Designing a minibinder for a bacterial macro domain-containing protein

Target sequence: MRFTTIDLLTIAGKEAIAISTNGTVKPDGSANMGRGNALAVAARFPAIAAKLGHLIQTSGNHVHDLGSNIFSFPVEETWLSQAELRLVKRSAQELLALVEARGIDRITLPLPGCGKGGLDRTEVIAVLEQIFDDRFLVTQQPDNLPGSISVKDSPAGLKKQSGC

Starting binder: NEEEIKEIIKQIKSLMKQIKALLKEYQYMEGNGAPEDAIQKLEDEIYDLAVVKHELQKMLKKLLA

This is the structural model for those sequences.
Amino acid sequence: MRFTTIDLLTIAGKEAIAISTNGTVKPDGSANMGRGNALAVAARFPAIAAKLGHLIQTSGNHVHDLGSNIFSFPVEETWLSQAELRLVKRSAQELLALVEARGIDRITLPLPGCGKGGLDRTEVIAVLEQIFDDRFLVTQQPDNLPGSISVKDSPAGLKKQSGC
Amino acid sequence: NEEEIKEIIKQIKSLMKQIKALLKEYQYMEGNGAPEDAIQKLEDEIYDLAVVKHELQKMLKKLLA
């Protein structure tokens, strides 16, 4: 797999992307899109929340094709759960199988389950490296992630870093 | 060490009570057509408390290992 600094939102709808998701379906049948890149993508592509909600109810909390070259990548069982490395591994395997089946030459996703999701970057990268090949671009820009404090903005002797 | 463990457990229990109360309010708002931005604001508050609770649960697990 390769690393990139590309903003996922700049390529959404133009190139294949995956978004980190959870398995919660709201009372109206739409998926809970959380609060990160997934929520921002759902604001731009309003149909994906309803489509994901339907797919979760019929097929479970899995990688799904949401249309517009957007794919779900489950990292959490519910919107209140911690991210789980077993889900990241399963979702990486499912995404690989779907990429192969669809003949997708390139897909971009954020580093899954890190930051507030609570997973260690090194452990997540190790899992993904065993599954992903060079068709997979992982966005890795902790200094410029929404809601993070950049290392460049931190005073000397104070270190605070987001993982995702 | 034992006093630290007791304090962490107390904080986790307090957070669980707060989260439970806010989840009841959240479910009421969803069921009664509250504005979407108000629902999202409450969801963000609950999520932030859950993150703190999860961090305390990790600390407790390490102390009990």

All structures and binding effects here are computed estimates that experiments would need to confirm.

Q: With the starting binder as the reference, predict the consequence of I46A and Y47V for target engagement.

A: Probably no change in engagement. On the binder's second helix, Ala46 keeps Ile46's contact with the target's Trp79 but no longer reaches Leu80. Val47 still meets the target's Arg35, as Tyr47 does, while trading Lys116 for Trp79. The pose shifts, and the binder's Asp48 takes over Glu43's salt bridge to Arg35. Gains and losses may cancel, and the reference stays.

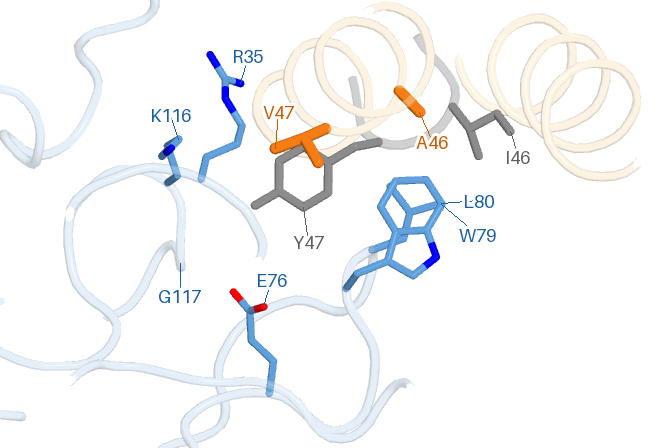
Y47V and I46A near the target's Arg35, Trp79, Leu80 and Lys116, with old side chains gray, new ones orange and target residues blue. In every panel, a dashed line is a polar contact in that particular model; the discussion ignores those that don't recur across predictions.

Q: Is the K10R, L23K, Y47V mutant a stronger binder?

A: No, it is predicted to be much weaker, and no reliable binding arrangement emerges. On the binder's first helix, Lys10 has no lasting target contact, while Leu23 lies against the target's Trp79 and Leu80. A charge beside that nonpolar surface could be costly in this setting, but the three swaps cannot be separated.

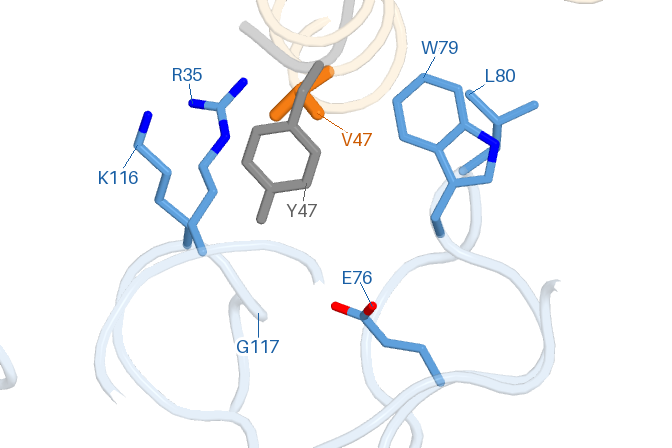
Y47V with the target's Arg35, Trp79, Leu80 and Lys116.

Q: What happens to affinity when I46W and D48E are introduced into the binder?

A: Predicted affinity falls sharply, and the binder cannot be placed with confidence. Tryptophan may be too bulky where Ile46 fits against the target's Trp79 and Leu80. Glutamate keeps Asp48's charge, but its extra length could disturb the salt bridge to the target's Lys116.

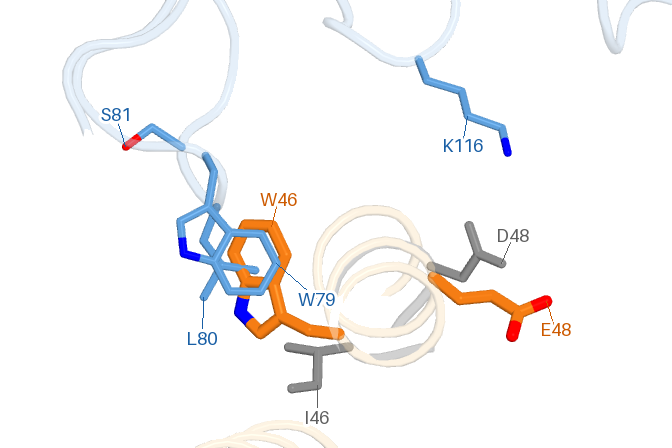
I46W and D48E laid onto the reference pose, beside the target's Trp79, Leu80 and Lys116.

Q: Is binding preserved in the I46W, K58N mutant?

A: No, modelled binding is greatly reduced, with no dependable pose. The binder's Lys58 hydrogen-bonds to the backbone of the target's Gly118, which the shorter asparagine may not reach. A second loss involving Trp46 also suggests crowding against the target's Trp79 and Leu80, though that swap is never tested alone.

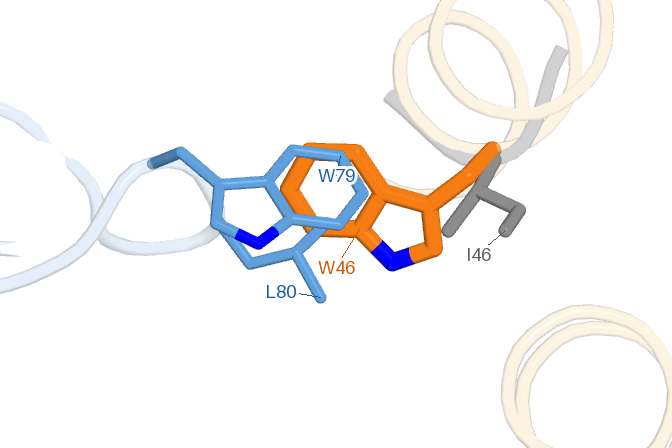
I46W laid onto the reference pose, next to the target's Trp79 and Leu80.

Q: Predict the consequence of E43D and K58V for target engagement.

A: Probably far weaker engagement, and the complex is left uncertain. The binder's Glu43 hydrogen-bonds to the target's Asn32, pairs with Arg35 and rests against Trp79. Aspartate, one carbon shorter, may fall short of these partners, and valine's side chain cannot make Lys58's hydrogen bond.

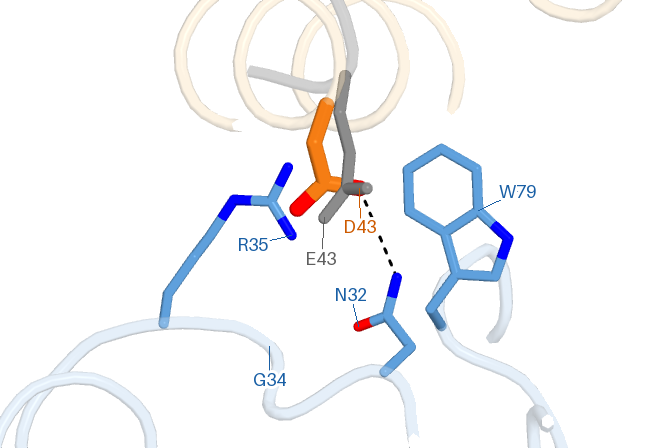
E43D with the target's Asn32, Gly34, Arg35 and Trp79.

Q: Is the D44Q, K58Q mutant a stronger binder?

A: No, it is expected to be far weaker, with no convincing placement on the target. Both swaps remove a charge, including the one that pairs the binder's Asp44 with the target's Arg35. Each replacement of Lys58 has come with another interface swap, so its own importance remains unclear.

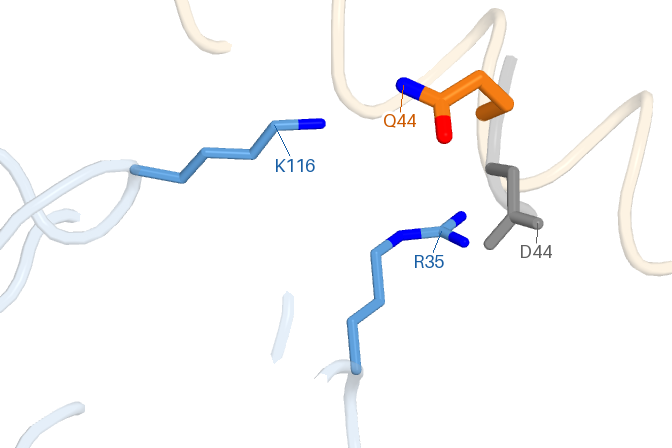
D44Q near the target's Arg35 and Lys116.

Q: What happens to affinity when E43Q and Y47V are introduced?

A: Predicted affinity rises greatly, and this mutant becomes the reference. Gln43 gives up the salt bridge to the target's Arg35 but keeps the Asn32 hydrogen bond and the Trp79 contact. Val47 adds Trp79 to the tyrosine's partners, Arg35 and Lys116. As the pose shifts, the binder's Asp48 pairs with Arg35, Asp44 exchanges its Arg35 salt bridge for a backbone hydrogen bond, and Glu36 pairs with the target's Lys26.

Val47 brought no gain in its earlier combinations, so the benefit may depend on Gln43. A neutral side chain with glutamate's reach, beside a compact valine, may let the helix settle more favorably.

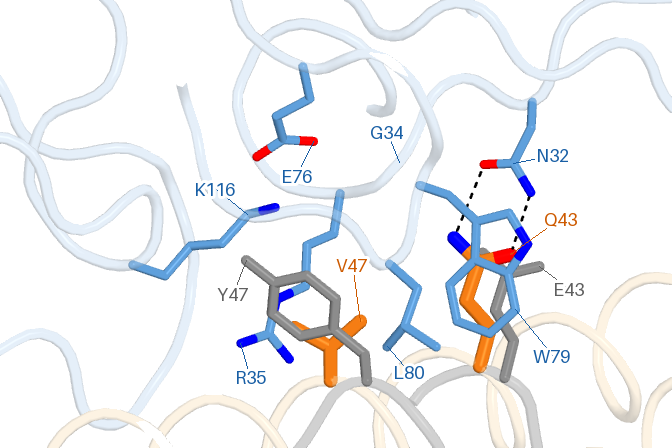
Y47V and E43Q among the target's Asn32, Gly34, Arg35, Trp79 and Lys116.

Q: Is binding preserved in the I46A, H54W mutant?

A: It is predicted to be preserved and improved, and both swaps join the reference. On the binder's second helix, His54 meets only the target's Gln82, whereas Trp54 spreads across Leu80, Ser81 and Gln82. Ala46 retains the contact with the target's Trp79. The pose moves, giving the binder's Gln43 a hydrogen bond to the backbone of the target's Gly34 and separating the binder's Leu23 from Leu80. The broad indole ring plausibly helps by covering more of the loop, though Ala46 may contribute.

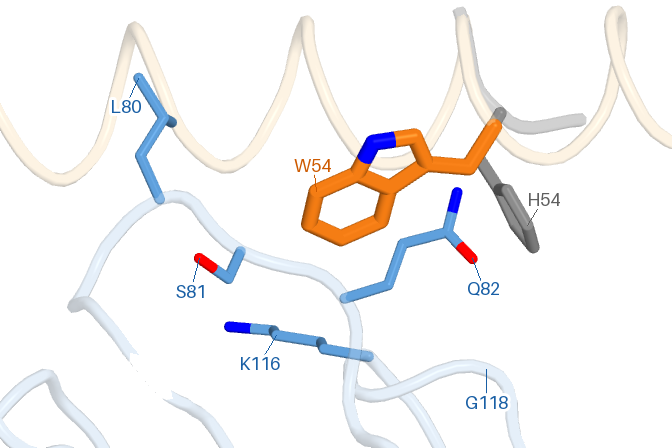
H54W beside the target's Leu80, Ser81 and Gln82.

Q: Predict the consequence of Y26W, E36Y and D44Y for target engagement.

A: Probably much weaker engagement. Trp26 stays against the target's Trp79 but lacks the hydrogen bond that the reference's Tyr26 makes to Asn32. Tyr36 only grazes the target's Leu39, giving up Glu36's salt bridge to Lys26. Tyr44 leans on the target's Arg35 without the backbone hydrogen bond and salt bridge that Asp44 makes in the current reference. The binder's Gln40 and Gln43 also lose their bonds to the target's Gly34. Aromatic bulk seems a poor substitute for this polar network.

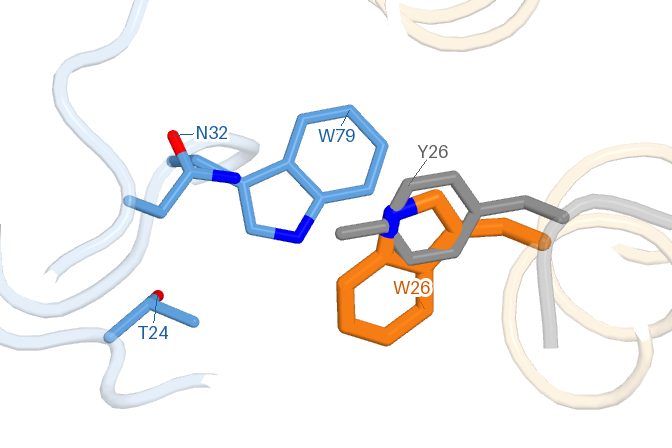
Y26W with the target's Thr24, Asn32 and Trp79.

Q: Is the L23K, Y26H, Q27D mutant a stronger binder?

A: Yes, it is predicted to be stronger, and it becomes the reference. All three swaps lie on the binder's first helix. Lys23 contacts the target's Leu80, whereas Leu23 meets Trp79. His26 keeps Tyr26's contact with Trp79 but drops the bond to the target's Asn32, and Asp27 brushes Trp79, where Gln27 has no steady partner. The binder's Ile19 now reaches the target's Leu80, and its Glu30 meets Lys26.

Lysine's hydrocarbon stem may supply packing while its charge stays in water. L23K also appeared in an earlier losing mutant, so its effect may depend on context, and no single swap can take the credit.

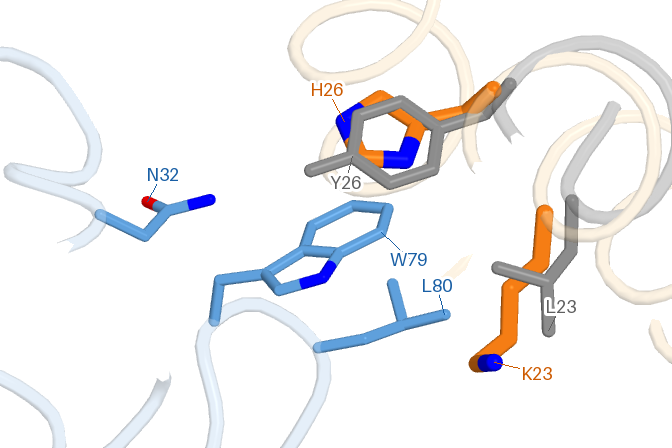
Y26H and L23K near the target's Asn32, Trp79 and Leu80.

Q: What happens to affinity when K23Y and W54E are introduced?

A: Computed affinity falls steeply, and no trustworthy pose is found. Both reference residues contact the target's Leu80. Glutamate puts a charge in place of the ring covering Leu80, Ser81 and Gln82, while a rigid tyrosine may fit less easily than the flexible Lys23.

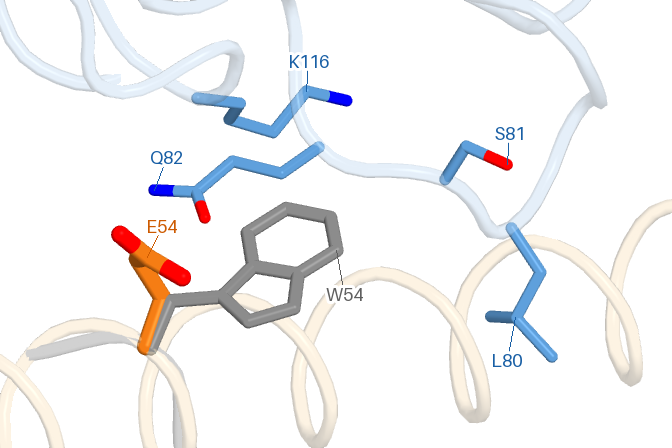
W54E laid onto the reference pose, with the target's Leu80, Ser81 and Gln82.

Q: Is binding preserved in the H26M, W54M mutant?

A: No, predicted binding is greatly reduced, and the binder's position becomes uncertain. The swaps remove the rings facing the target's Trp79 and its Leu80 to Gln82 stretch. Methionine is nonpolar but narrow and flexible, which suggests that a flat ring matters at one or both positions.

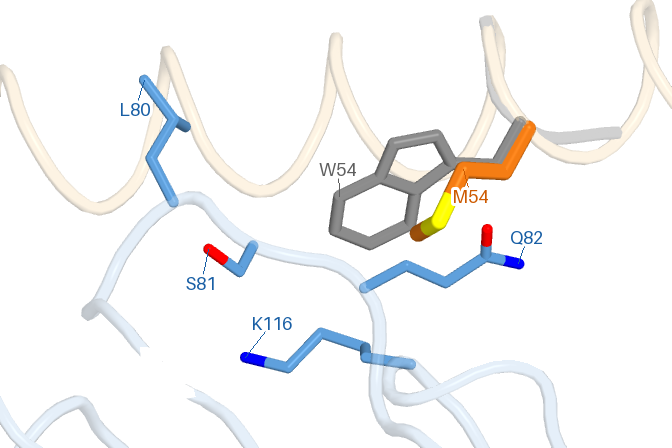
W54M laid onto the reference pose, with the target's Leu80, Ser81 and Gln82.

Q: Predict the consequence of K23S and D44Q for target engagement.

A: Probably far weaker engagement. The short Ser23 only skims the target's Trp79 and Leu80. Gln44 loses both of Asp44's bonds to the target's Arg35 and makes glancing contact with Lys116. The binder's Asp48 switches from Arg35 to Lys116, and its Gln40 releases the target's Gly34. Thinner packing and a looser hold on Arg35 could both contribute.

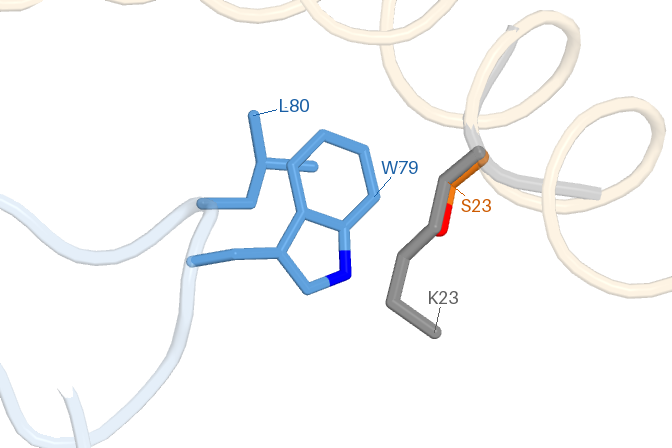
K23S beside the target's Trp79 and Leu80, with the old binder laid onto the new pose.

Q: Is the D27E, D44R mutant a stronger binder?

A: No, it is predicted to be weaker. Glu27 loses Asp27's faint contact with the target's Trp79. Arg44 finds no lasting partner, plausibly because the target's Arg35 repels it. In the shifted pose, the binder's Asp48 turns from Arg35 to Lys116 and its Gln40 loses the target's Gly34. The binder's Ala46 gains contact with the target's Leu80 as Ile19 loses it.

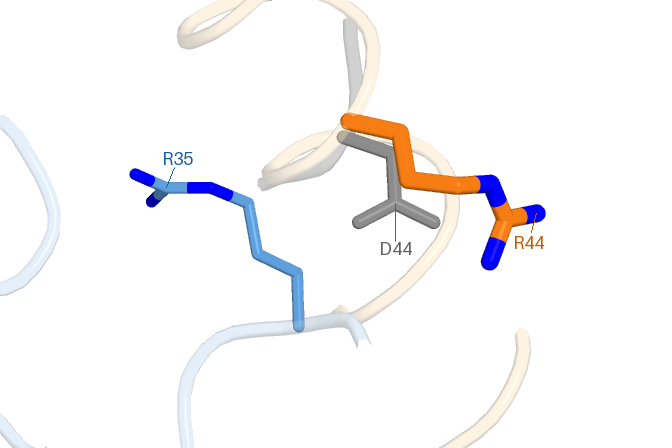
D44R with the target's Arg35.

Q: What happens to affinity when E30S and V47I are introduced?

A: Predicted affinity falls. Glu30, on the binder's first helix, lies against the target's Lys26 and Pro27, whereas the shorter, uncharged Ser30 just brushes Pro27. Ile47 meets the target's Arg35 and Trp79 as valine does. The loss at position 30 is the visible explanation, although the contacts cannot rule out a cost from isoleucine's extra bulk.

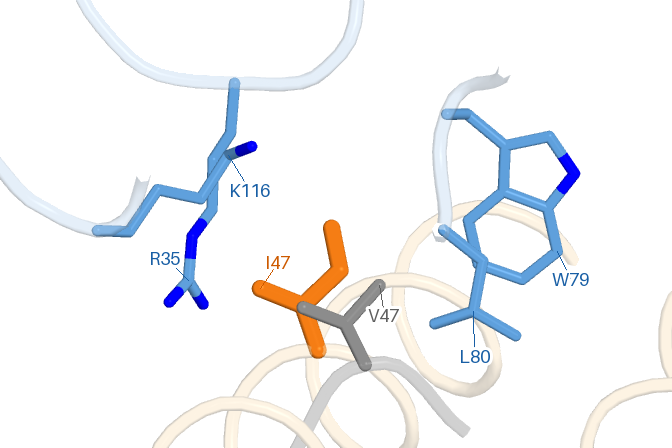
V47I among the target's Arg35, Trp79, Leu80 and Lys116.

Q: Is binding preserved in the E30K, D48Q mutant?

A: No, it is expected to be greatly reduced, with no credible complex. Lys30 would bring a positive charge near the target's Lys26, and the neutral Gln48 cannot form Asp48's salt bridge to the target's Arg35. Both swaps plausibly spoil the charge match.

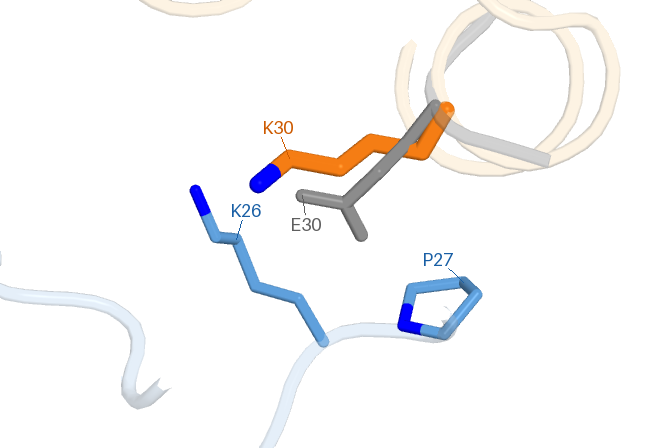
E30K laid onto the reference pose, near the target's Lys26 and Pro27.

The best design overall carries L23K, Y26H, Q27D, E43Q, I46A, Y47V and H54W. It is predicted to bind far better than the starting binder, with a confidently modelled interface.

Final binder: NEEEIKEIIKQIKSLMKQIKALKKEHDYMEGNGAPEDAIQKLQDEAVDLAVVKWELQKMLKKLLA

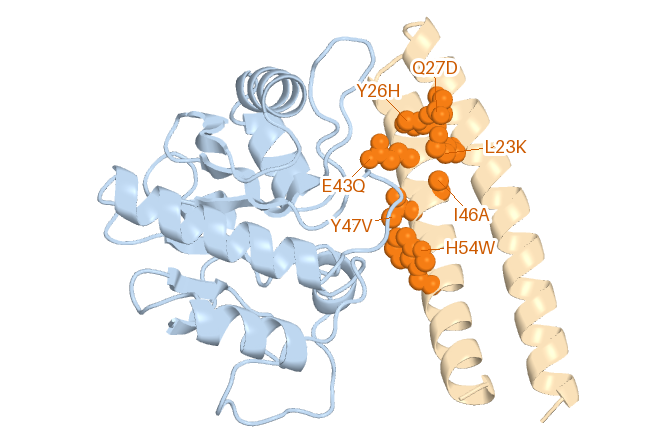
The whole final complex, with the target pale blue, the binder pale orange and side chains that differ from the start as orange spheres.

The predictions favor a binder that wraps the target's Trp79 to Gln82 loop in well-fitted side chains. Compact Ala46 and Val47 join the His26 ring against Trp79, Ile19 and the long Lys23 meet Leu80, and the broad Trp54 covers Leu80 through Gln82. The binder's Val51 adds contact with the target's Lys116.

They also favor polar partners for the neighboring loop residues: glutamines at binder positions 40 and 43 for the target's Gly34 backbone, with Gln43 also bonding to Asn32, aspartates at 44 and 48 for the target's Arg35, and glutamates at 30 and 36 near its Lys26.

Because the swaps came in combinations, the cautions are inferences. The predictions argue against tryptophan at binder position 46, shortening the side chain at 23, 30 or 43, giving up the ring at 54, replacing Asp44 or Asp48, and placing positive charge opposite the target's Lys26 or Arg35.